Researcher: The target is an OmpA family protein from Sphingomonadales, possibly a single domain of it: MLAPLLLTGLAGCATPSLTLLPSEEGKQGAVAVLEENGVPRETVVSELNSRTSLSGRPRTKSIDPSKLSAGQRALLQALPPAPVRLTLYFREGTTRLTPESEPGLDFLKSEVKARPGAEIQVTGYTDTLGSDADNDALSQRRAEEVLAALAEQGLDRDMMSAVGRGERDLRVKTEDGIREPANRRVVVTVR

The starting binder is a nanobody, numbered sequentially along its chain: QVQLVESGGRLVQTGGSLRLSCAASGDTFSIKLMGWFRQAPGKEREFVAAIIRRDGSTYYADSVAGRFTISRDNAKNTVALQMNSLKPEDTAIYYCAALVLDRGGWLNYYWGQGTQVTVSS

Folding the sequences together gives this model.
Amino acid sequence: MLAPLLLTGLAGCATPSLTLLPSEEGKQGAVAVLEENGVPRETVVSELNSRTSLSGRPRTKSIDPSKLSAGQRALLQALPPAPVRLTLYFREGTTRLTPESEPGLDFLKSEVKARPGAEIQVTGYTDTLGSDADNDALSQRRAEEVLAALAEQGLDRDMMSAVGRGERDLRVKTEDGIREPANRRVVVTVR
Amino acid sequence: QVQLVESGGRLVQTGGSLRLSCAASGDTFSIKLMGWFRQAPGKEREFVAAIIRRDGSTYYADSVAGRFTISRDNAKNTVALQMNSLKPEDTAIYYCAALVLDRGGWLNYYWGQGTQVTVSS
């Protein structure tokens, strides 16, 4: 996921500033401006499409994003596309995808073709049923199977990585030893 | 949010043809894939066909390849499923589905209400 874009412009006697723009996905972030001269202060900039003066006390004003400079627009055009994430679910105790998950592989192939130099991360997870060691192994096999399916469709294995995380990072929090289908998943991230 | 509305399901004889339609409304710019699934009584829901919004690429389940065709009408945010050479095994509730990218970068499925297709012997 891309952080909010920060643009700092400096020119001769020009006043330095911070411009906060939305991510490609429209997500809002924030930047803390720290003042260490005298009494320490923190000013949080969270207004999208704003410019904050950095000389003296930070002061934020709204801007019209359509009027960004040519240099600012060139910088934005150089940013990589926002990552996309797809969750694939498995039948309990297996590496077989649920039927609803199967077309997602075809979509991911299309997404990779649209991204020069794409990187693909495949992360496997389990519920809390079973031992940690068994779940680590199962989640790793699931991640590797998805990676292999993508490779069979012609994607370069050198652009892909697969890691199992077992029951760590549950999607639905449960106590240990609980069967939860929502936690039996693989997340594929294309960046 | 995305809402999907199917139409066109009915009773047809073996060997006949039928065209299903699905209209999407709401945040349609976030739709990345639209497709069709089906569920026969007592069976799991299964994939039938899908079309990618970016480039129009199509995908079909083996059981329907060559007989069914998915197409889109970009101006109306609709997809259609042309079903030819229908068999009793094609009897099912057909669901329209969309894969939608949310603001967090996550892809989620949205589903229509389903339309019944019955193929008589």
């Amino acid at each position: 996921m891309l952080a909010p874009l920060l643009l700092t412009g400096l020119a001769g006697c020009a006043t330095p500033s911070l411009t906060l723009l939305p991510s490609e996905e429209g997500k809002q972030g924030a930047v803390a401006v720290l003042e260490e001269n005298g009494v320490p202060r923190e000013t949080v900039v969270s207004e999208l499409n704003s410019r904050t003066s950095l000389s003296g006390r930070p002061r934020t004003k709204s801007i019209d994003p359509s009027k960004l400079s040519a240099g600012q627009r060139a910088l934005l055009q150089a940013l990589p596309p926002a990552p996309v994430r797809l969750t694939l679910y498995f039948r309990e105790g297996t590496t077989r995808l649920t039927p609803e998950s199967e077309p997602g592989l075809d979509f991911l192939k299309s997404e990779v073709k649209a991204r020069p130099g794409a990187e693909i991360q495949v992360t496997g997870y389990t519920d809390t049923l079973g031992s940690d060691a068994d779940n680590d192994a199962l989640s790793q096999r699931r991640a590797e199977e998805v990676l292999a399916a993508l490779a069979e469709q012609g994607l370069d294995r050198d652009m892909m990585s697969a890691v199992g995380r077992g029951e760590r990072d549950l999607r639905v929090k449960t106590e240990d030893g609980i069967r939860e289908p929502a936690n039996r998943r693989v997340v594929v991230t294309v960046r | 949010q995305v809402q999907l509305v199917e139409s066109g399901g009915r009773l047809v004889q073996t060997g006949g043809s039928l065209r299903l339609s699905c209209a999407a409304s709401g945040d349609t710019f976030s739709i990345k894939l639209m497709g069709w699934f089906r569920q026969a009584p007592g069976k799991e829901r299964e994939f039938v066909a899908a079309i990618i919004r970016r480039d129009g690429s199509t995908y079909y389940a083996d059981s329907v390849a060559g007989r069914f065709t998915i197409s889109r009408d970009n101006a109306k945010n609709t997809v259609a499923l042309q079903m030819n050479s229908l068999k009793p095994e094609d009897t099912a509730i057909y669901y329209c589905a969309a894969l939608v990218l949310d603001r967090g970068g996550w892809l989620n499925y949205y589903w229509g209400q389903g339309t019944q297709v019955t193929v008589s012997s």

Where do they meet?

Modeller: Along a helical stretch of the target, which includes Pro103, Asp106, Phe107 and Ser110, and along a strand containing Val84, Arg85 and Leu86. The binder's Lys32, Leu33, Ile52, Leu99 and Leu107 gather around target Phe107, while its CDR3 backbone hydrogen-bonds to target Arg85. All structures and outcomes here come from computation, with no affinity measured.

Researcher: What does Trp106Ile do in CDR3?

Modeller: It is predicted to be harmless, but brings no gain. The tryptophan lies against target Arg85 and Val187. Isoleucine keeps only the Arg85 contact, while binder Leu99 picks up target Leu86. The large ring therefore seems dispensable. The starting design remains the running best.

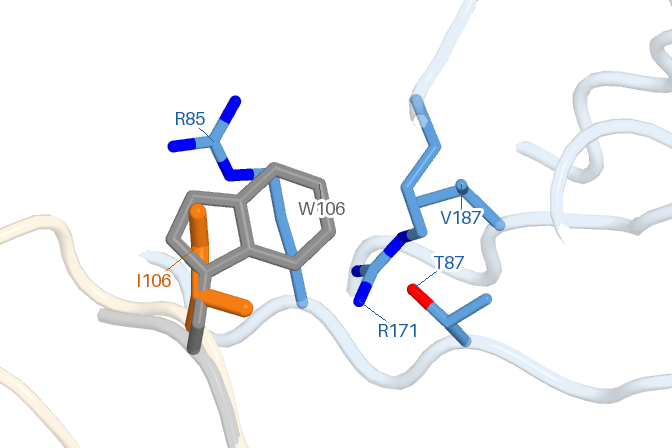
Trp106Ile beside target Arg85 and Val187, with the old side chain gray, the new one orange and target residues blue. Here and below, any dashes link polar atoms that lie close in one sampled model; only those that persist from model to model count as bonds in the text.

Researcher: And Leu33Met + Asp55Thr, in CDR1 and CDR2?

Modeller: Predicted binding is stronger, and this becomes the running best. Leucine touches target Phe107, whereas the longer, more flexible methionine also reaches Pro103. Binder position 55 only grazes target Ser110 with either side chain. Wider nonpolar coverage is a plausible cause, though removing the aspartate's charge could also matter.

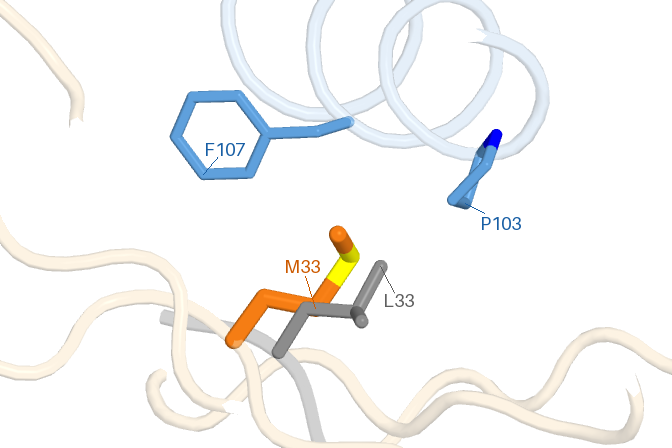
Leu33Met with target Pro103 and Phe107.

Researcher: How does Leu101Ile + Gly105Glu fare in CDR3?

Modeller: It ranks lower and is set aside. Leucine rests against target Val84, but isoleucine only brushes Val84 and Glu25. The glutamate keeps the backbone hydrogen bond to target Arg85, adds a salt bridge to it and touches Pro83. Meanwhile, binder Gly104 loses its hydrogen bond to Arg85. The new charge pair apparently cannot offset the losses.

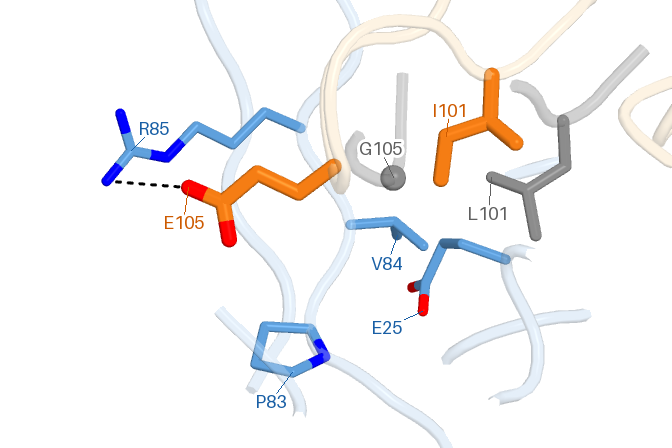
Leu101Ile + Gly105Glu with target Glu25, Pro83, Val84 and Arg85.

Researcher: What about Leu101Glu alone?

Modeller: This mutation is predicted to be harmful, so leucine stays. Its packing against target Val84 gives way to glancing contact with Pro83 and Val84. Those nonpolar side chains offer a carboxylate no partner, which suggests that this spot prefers a hydrophobic residue.

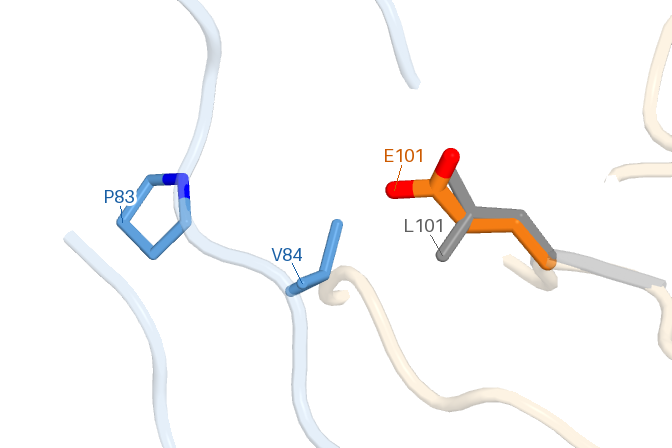
Leu101Glu with target Pro83 and Val84.

Researcher: What happens with Ile52Leu + Leu101Tyr, in CDR2 and CDR3?

Modeller: Predicted binding is much weaker, and neither is kept. In the running best, Ile52 touches target Phe107 and Ser110, but leucine retains only Phe107. The tyrosine leaves target Val84 to lie against Glu24 and Glu25 and hydrogen-bond to the Pro83 backbone. Each mutation gives up a packing contact, so either could be responsible.

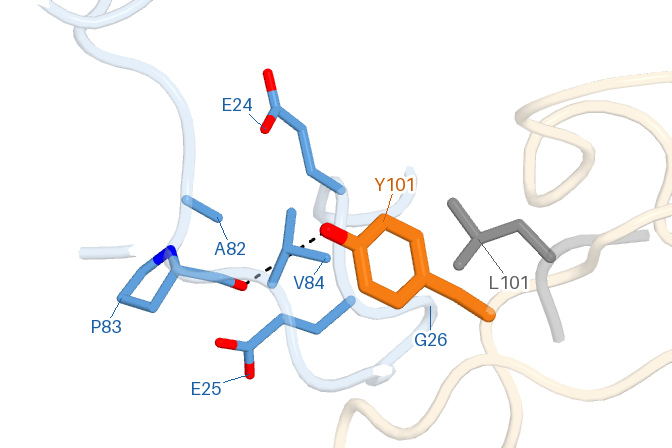
Leu101Tyr with target Glu24, Glu25, Pro83 and Val84.

Researcher: How about Met33Ala + Leu107Arg, in CDR1 and CDR3?

Modeller: The variant ranks far lower and is dropped. It has no reliably predicted placement, so only the old contacts offer clues. Met33 covers target Pro103 and Phe107, and binder Leu107 nestles among target Val84, Leu86 and Phe107. Shrinking one side chain and putting a charge on the other could each disrupt this hydrophobic cluster.

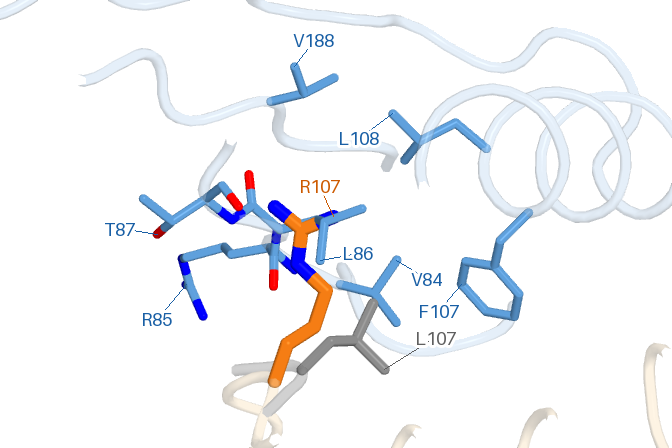
Leu107Arg, overlaid on the earlier design's pose, with target Val84, Arg85, Leu86 and Phe107.

Researcher: And Lys32Tyr + Trp106Tyr, in those same loops?

Modeller: Together they are predicted to be very harmful, and the running best stands. Again, the binder's position is uncertain. Lys32 ordinarily lies against target Phe107, and Trp106 against Arg85 and Val187. Since position 106 tolerates isoleucine, a rigid ring at 32 is the more tempting suspect, but neither tyrosine is seen alone.

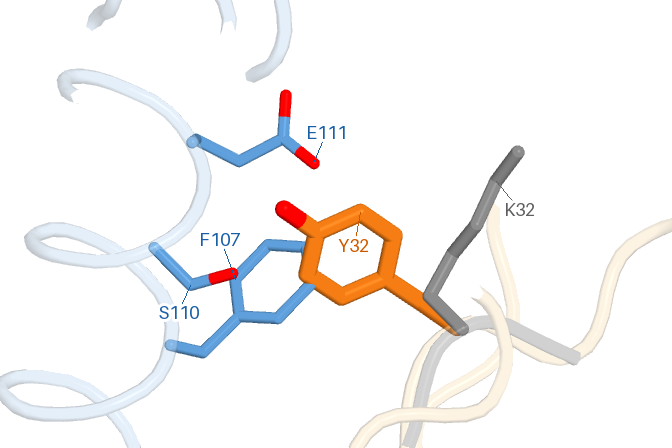
Lys32Tyr, superimposed on the earlier design's pose, near target Phe107, Ser110 and Glu111.

Researcher: What does Met33Ile + Gly104Ser give, in CDR1 and CDR3?

Modeller: Weaker predicted binding, so it is not carried forward. Isoleucine still touches target Pro103 and Phe107, and serine preserves the backbone hydrogen bond to Arg85. Elsewhere, binder Ala50 gains target Pro103 and binder Tyr109 hydrogen-bonds to the target's Glu100 backbone, but binder Ile52 and Leu99 both lose Phe107. Looser packing around that ring may be the cost.

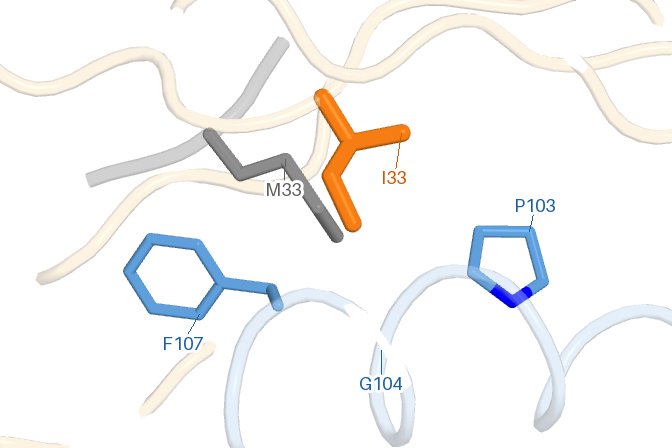
Met33Ile with target Pro103, Gly104 and Phe107.

Researcher: Where does Ile52Val + Tyr59His, both in CDR2, come out?

Modeller: It ranks lower, leaving the running best in place. Valine still meets target Phe107 and Ser110, and histidine, like tyrosine, meets Asp106. The contacts alone do not explain the decline, although both replacements are smaller and may fill the space less well.

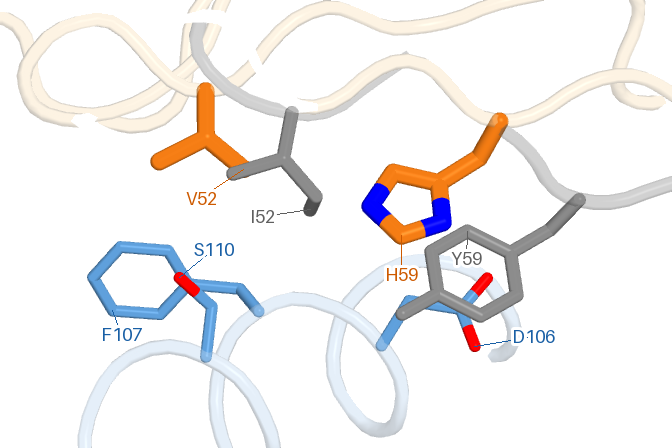
Ile52Val + Tyr59His with target Asp106, Phe107 and Ser110.

Researcher: And Ile52Phe by itself?

Modeller: Predicted binding is far weaker, and isoleucine is retained. Phenylalanine keeps target Phe107 and Ser110 and even adds Asp106, so missing contacts are not the explanation. A broad, rigid ring may sit poorly against this face of the helix.

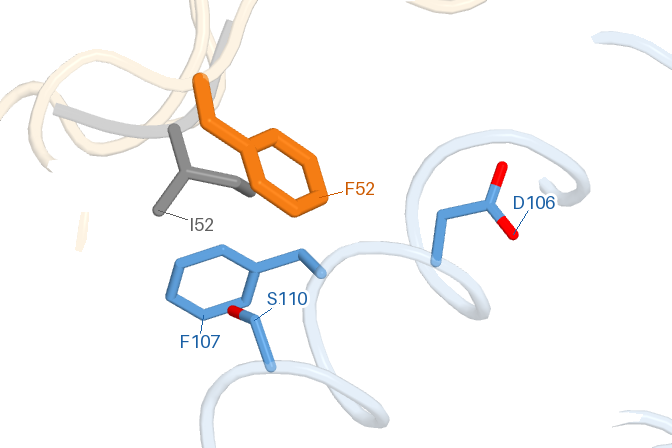
Ile52Phe with target Asp106, Phe107 and Ser110.

Researcher: What is the effect of Arg103His + Tyr109Gly in CDR3?

Modeller: The pair ranks much lower and is discarded. The arginine skims target Glu25, Gly26 and Lys27, and the tyrosine skims target Glu100, Pro103 and Gly104. Neither replacement stays in touch with the target. Such light contacts hardly account for so large a drop, and glycine may also make the loop too flexible.

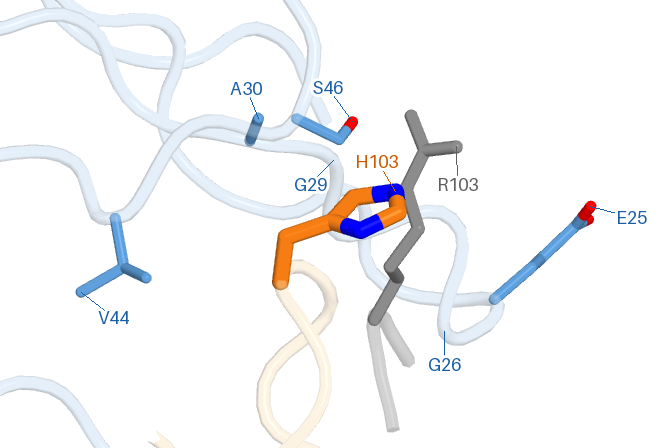
Arg103His near target Glu25 and Gly26.

Researcher: What does Tyr109Trp do?

Modeller: It is predicted to be helpful and joins the running best. Where tyrosine makes only passing contact with target Glu100, Pro103 and Gly104, tryptophan settles against Pro103. Proline rings pair well with aromatic faces, and the larger indole probably closes a gap. As the only mutation, it can take the credit.

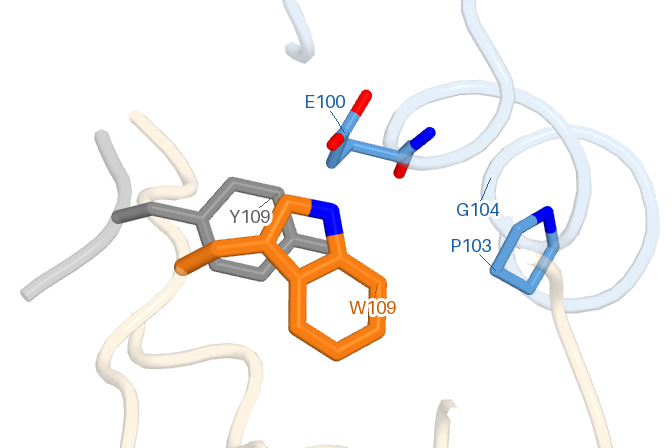
Tyr109Trp with target Glu100, Pro103 and Gly104.

Researcher: How does Ile52Tyr compare?

Modeller: It ranks far lower, so Ile52 stays. Tyrosine touches the same target residues, Phe107 and Ser110. However, binder Leu101 loses target Val84, while binder Arg45 gains a salt bridge to target Glu100. These distant changes suggest that the ring shifts the whole binder, consistent with the poor fit inferred for phenylalanine.

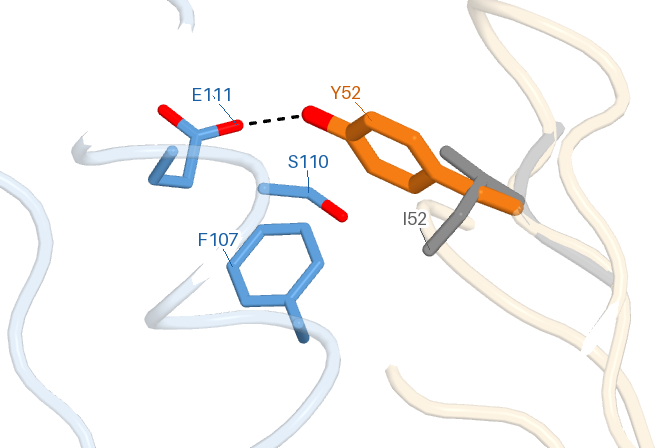
Ile52Tyr near target Phe107, Ser110 and Glu111, with the old binder overlaid on the new pose.

Researcher: What about Gly105Glu + Trp106Val in CDR3?

Modeller: Predicted binding is essentially unchanged, and so is the running best. Glutamate keeps the backbone bond and forms a salt bridge with target Arg85. It also touches Pro83 and Glu25, whose negative charge may repel it. Valine gives up Val187 and only grazes Arg85. Elsewhere, binder Arg54 gains hydrogen bonds to target Ser110, and binder Leu99 reaches target Leu86. Gains and losses may cancel.

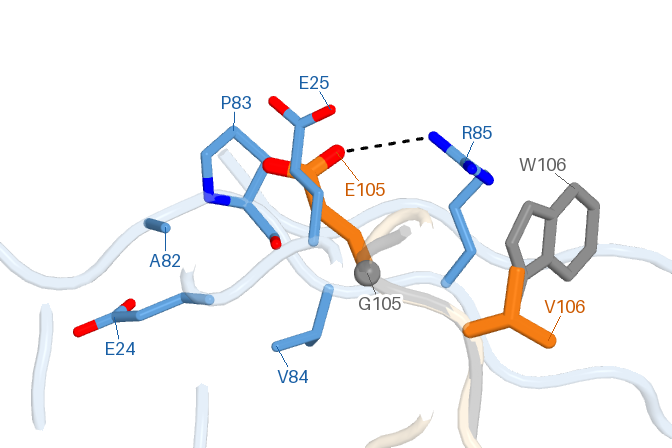
Gly105Glu + Trp106Val near target Glu25, Pro83 and Arg85, with the old binder superimposed on the new pose.

Researcher: And Arg103Pro + Asn108Met, also in CDR3?

Modeller: The variant ranks about level and is not adopted. Before and after, binder position 103 only brushes target Glu25, and position 108 only brushes target Arg171. Both seem peripheral. This tolerance also points toward Tyr109Gly as the cause of the earlier drop, though histidine and proline need not behave alike.

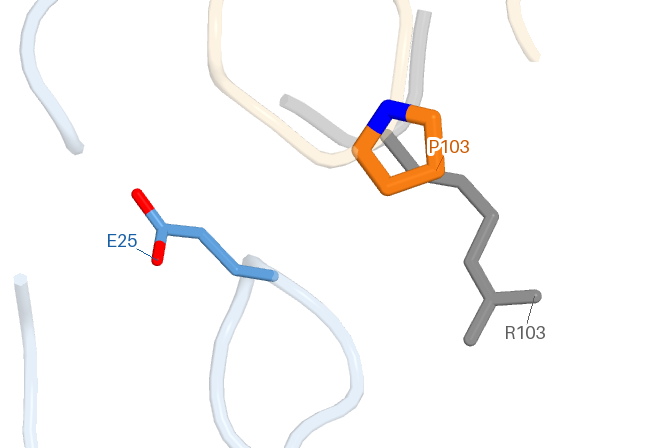
Arg103Pro beside target Glu25.

Researcher: What does the binder's Leu107Ile do?

Modeller: Predicted binding is weaker, so leucine remains. Isoleucine keeps the contacts with target Val84, Arg85, Leu86 and Phe107, including the backbone hydrogen bond. However, binder Leu101 loses target Val84. Branching closer to the backbone may nudge the loop, which would make shape as important here as hydrophobicity.

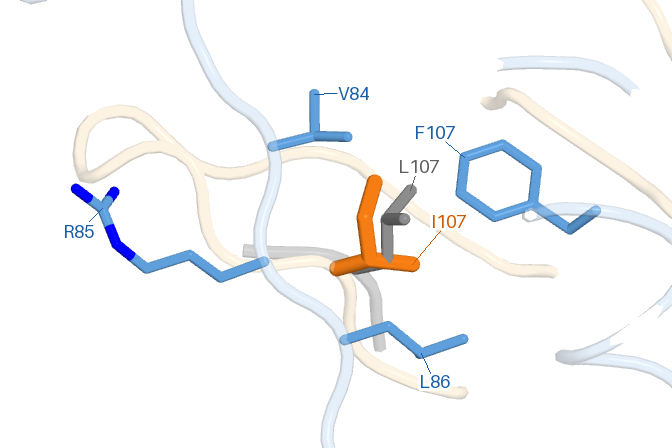
Leu107Ile with target Val84, Arg85, Leu86 and Phe107.

Researcher: How does Met33Leu + Tyr59Arg fare, in CDR1 and CDR2?

Modeller: It ranks higher and becomes the running best. Tyrosine simply rests against target Asp106, whereas arginine forms salt bridges with Glu102 and Asp106, despite the positive target Lys109 nearby. Met33 by now touches target Phe107, and the restored leucine touches Pro103 instead. Binder Phe37 moves from target Pro103 to Pro99, Trp109 gains target Glu100, and Ile52 loses target Ser110. The salt bridges are an appealing explanation, but the arginine is never seen alone.

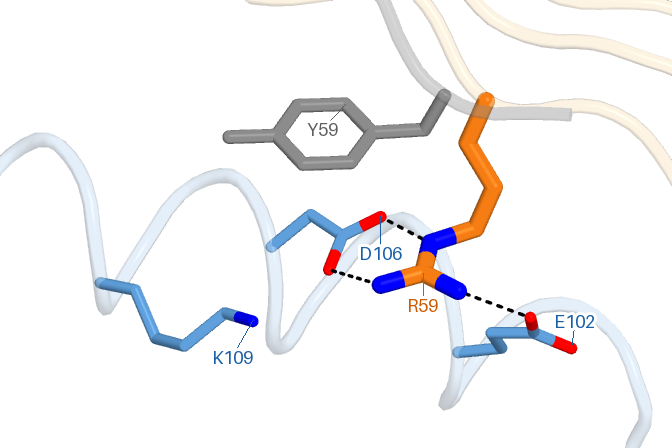
Tyr59Arg with target Glu102, Asp106 and Lys109.

Researcher: Which design is best overall?

Modeller: That last variant, which ranks far higher than the start and has a confidently predicted interface. With position 33 back to leucine, it carries Asp55Thr + Tyr59Arg + Tyr109Trp: QVQLVESGGRLVQTGGSLRLSCAASGDTFSIKLMGWFRQAPGKEREFVAAIIRRTGSTRYADSVAGRFTISRDNAKNTVALQMNSLKPEDTAIYYCAALVLDRGGWLNWYWGQGTQVTVSS

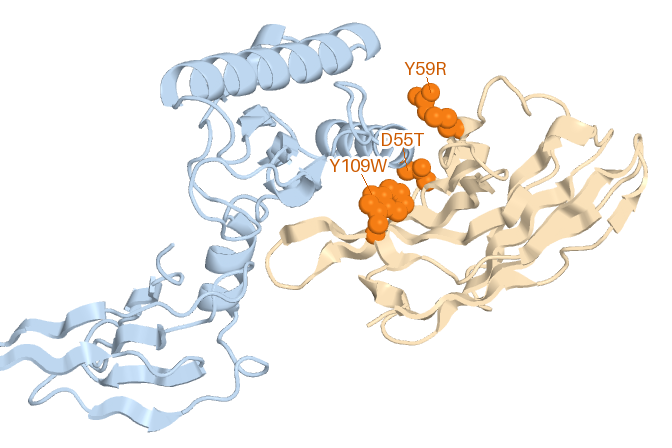
The final complex, with the target pale blue, the binder pale orange and side chains that differ from the start as orange spheres.

Researcher: So what does this target want from a binder?

Modeller: The predictions favor closely fitted hydrophobic side chains around target Phe107 and the neighbouring strand. That means Ile52, Leu101 and Leu107 in the binder, alongside the retained Leu99 and Lys32, with leucine or methionine at 33. The backbone at binder positions 105 and 107 hydrogen-bonds to target Arg85.

Along the helix, they favor tryptophan at binder position 109 against target Pro103 and, less certainly, arginine at 59 facing target Glu102 and Asp106. Binder positions 103, 106 and 108 accept some substitutions without improving.

They disfavor aromatic rings at binder position 52, glutamate at 101 and even isoleucine at 107. On evidence from paired mutations only, they also argue against tyrosine at 32, alanine at 33, arginine at 107 and glycine at 109. An added salt bridge seems to be worth little if the hydrophobic packing loosens with it.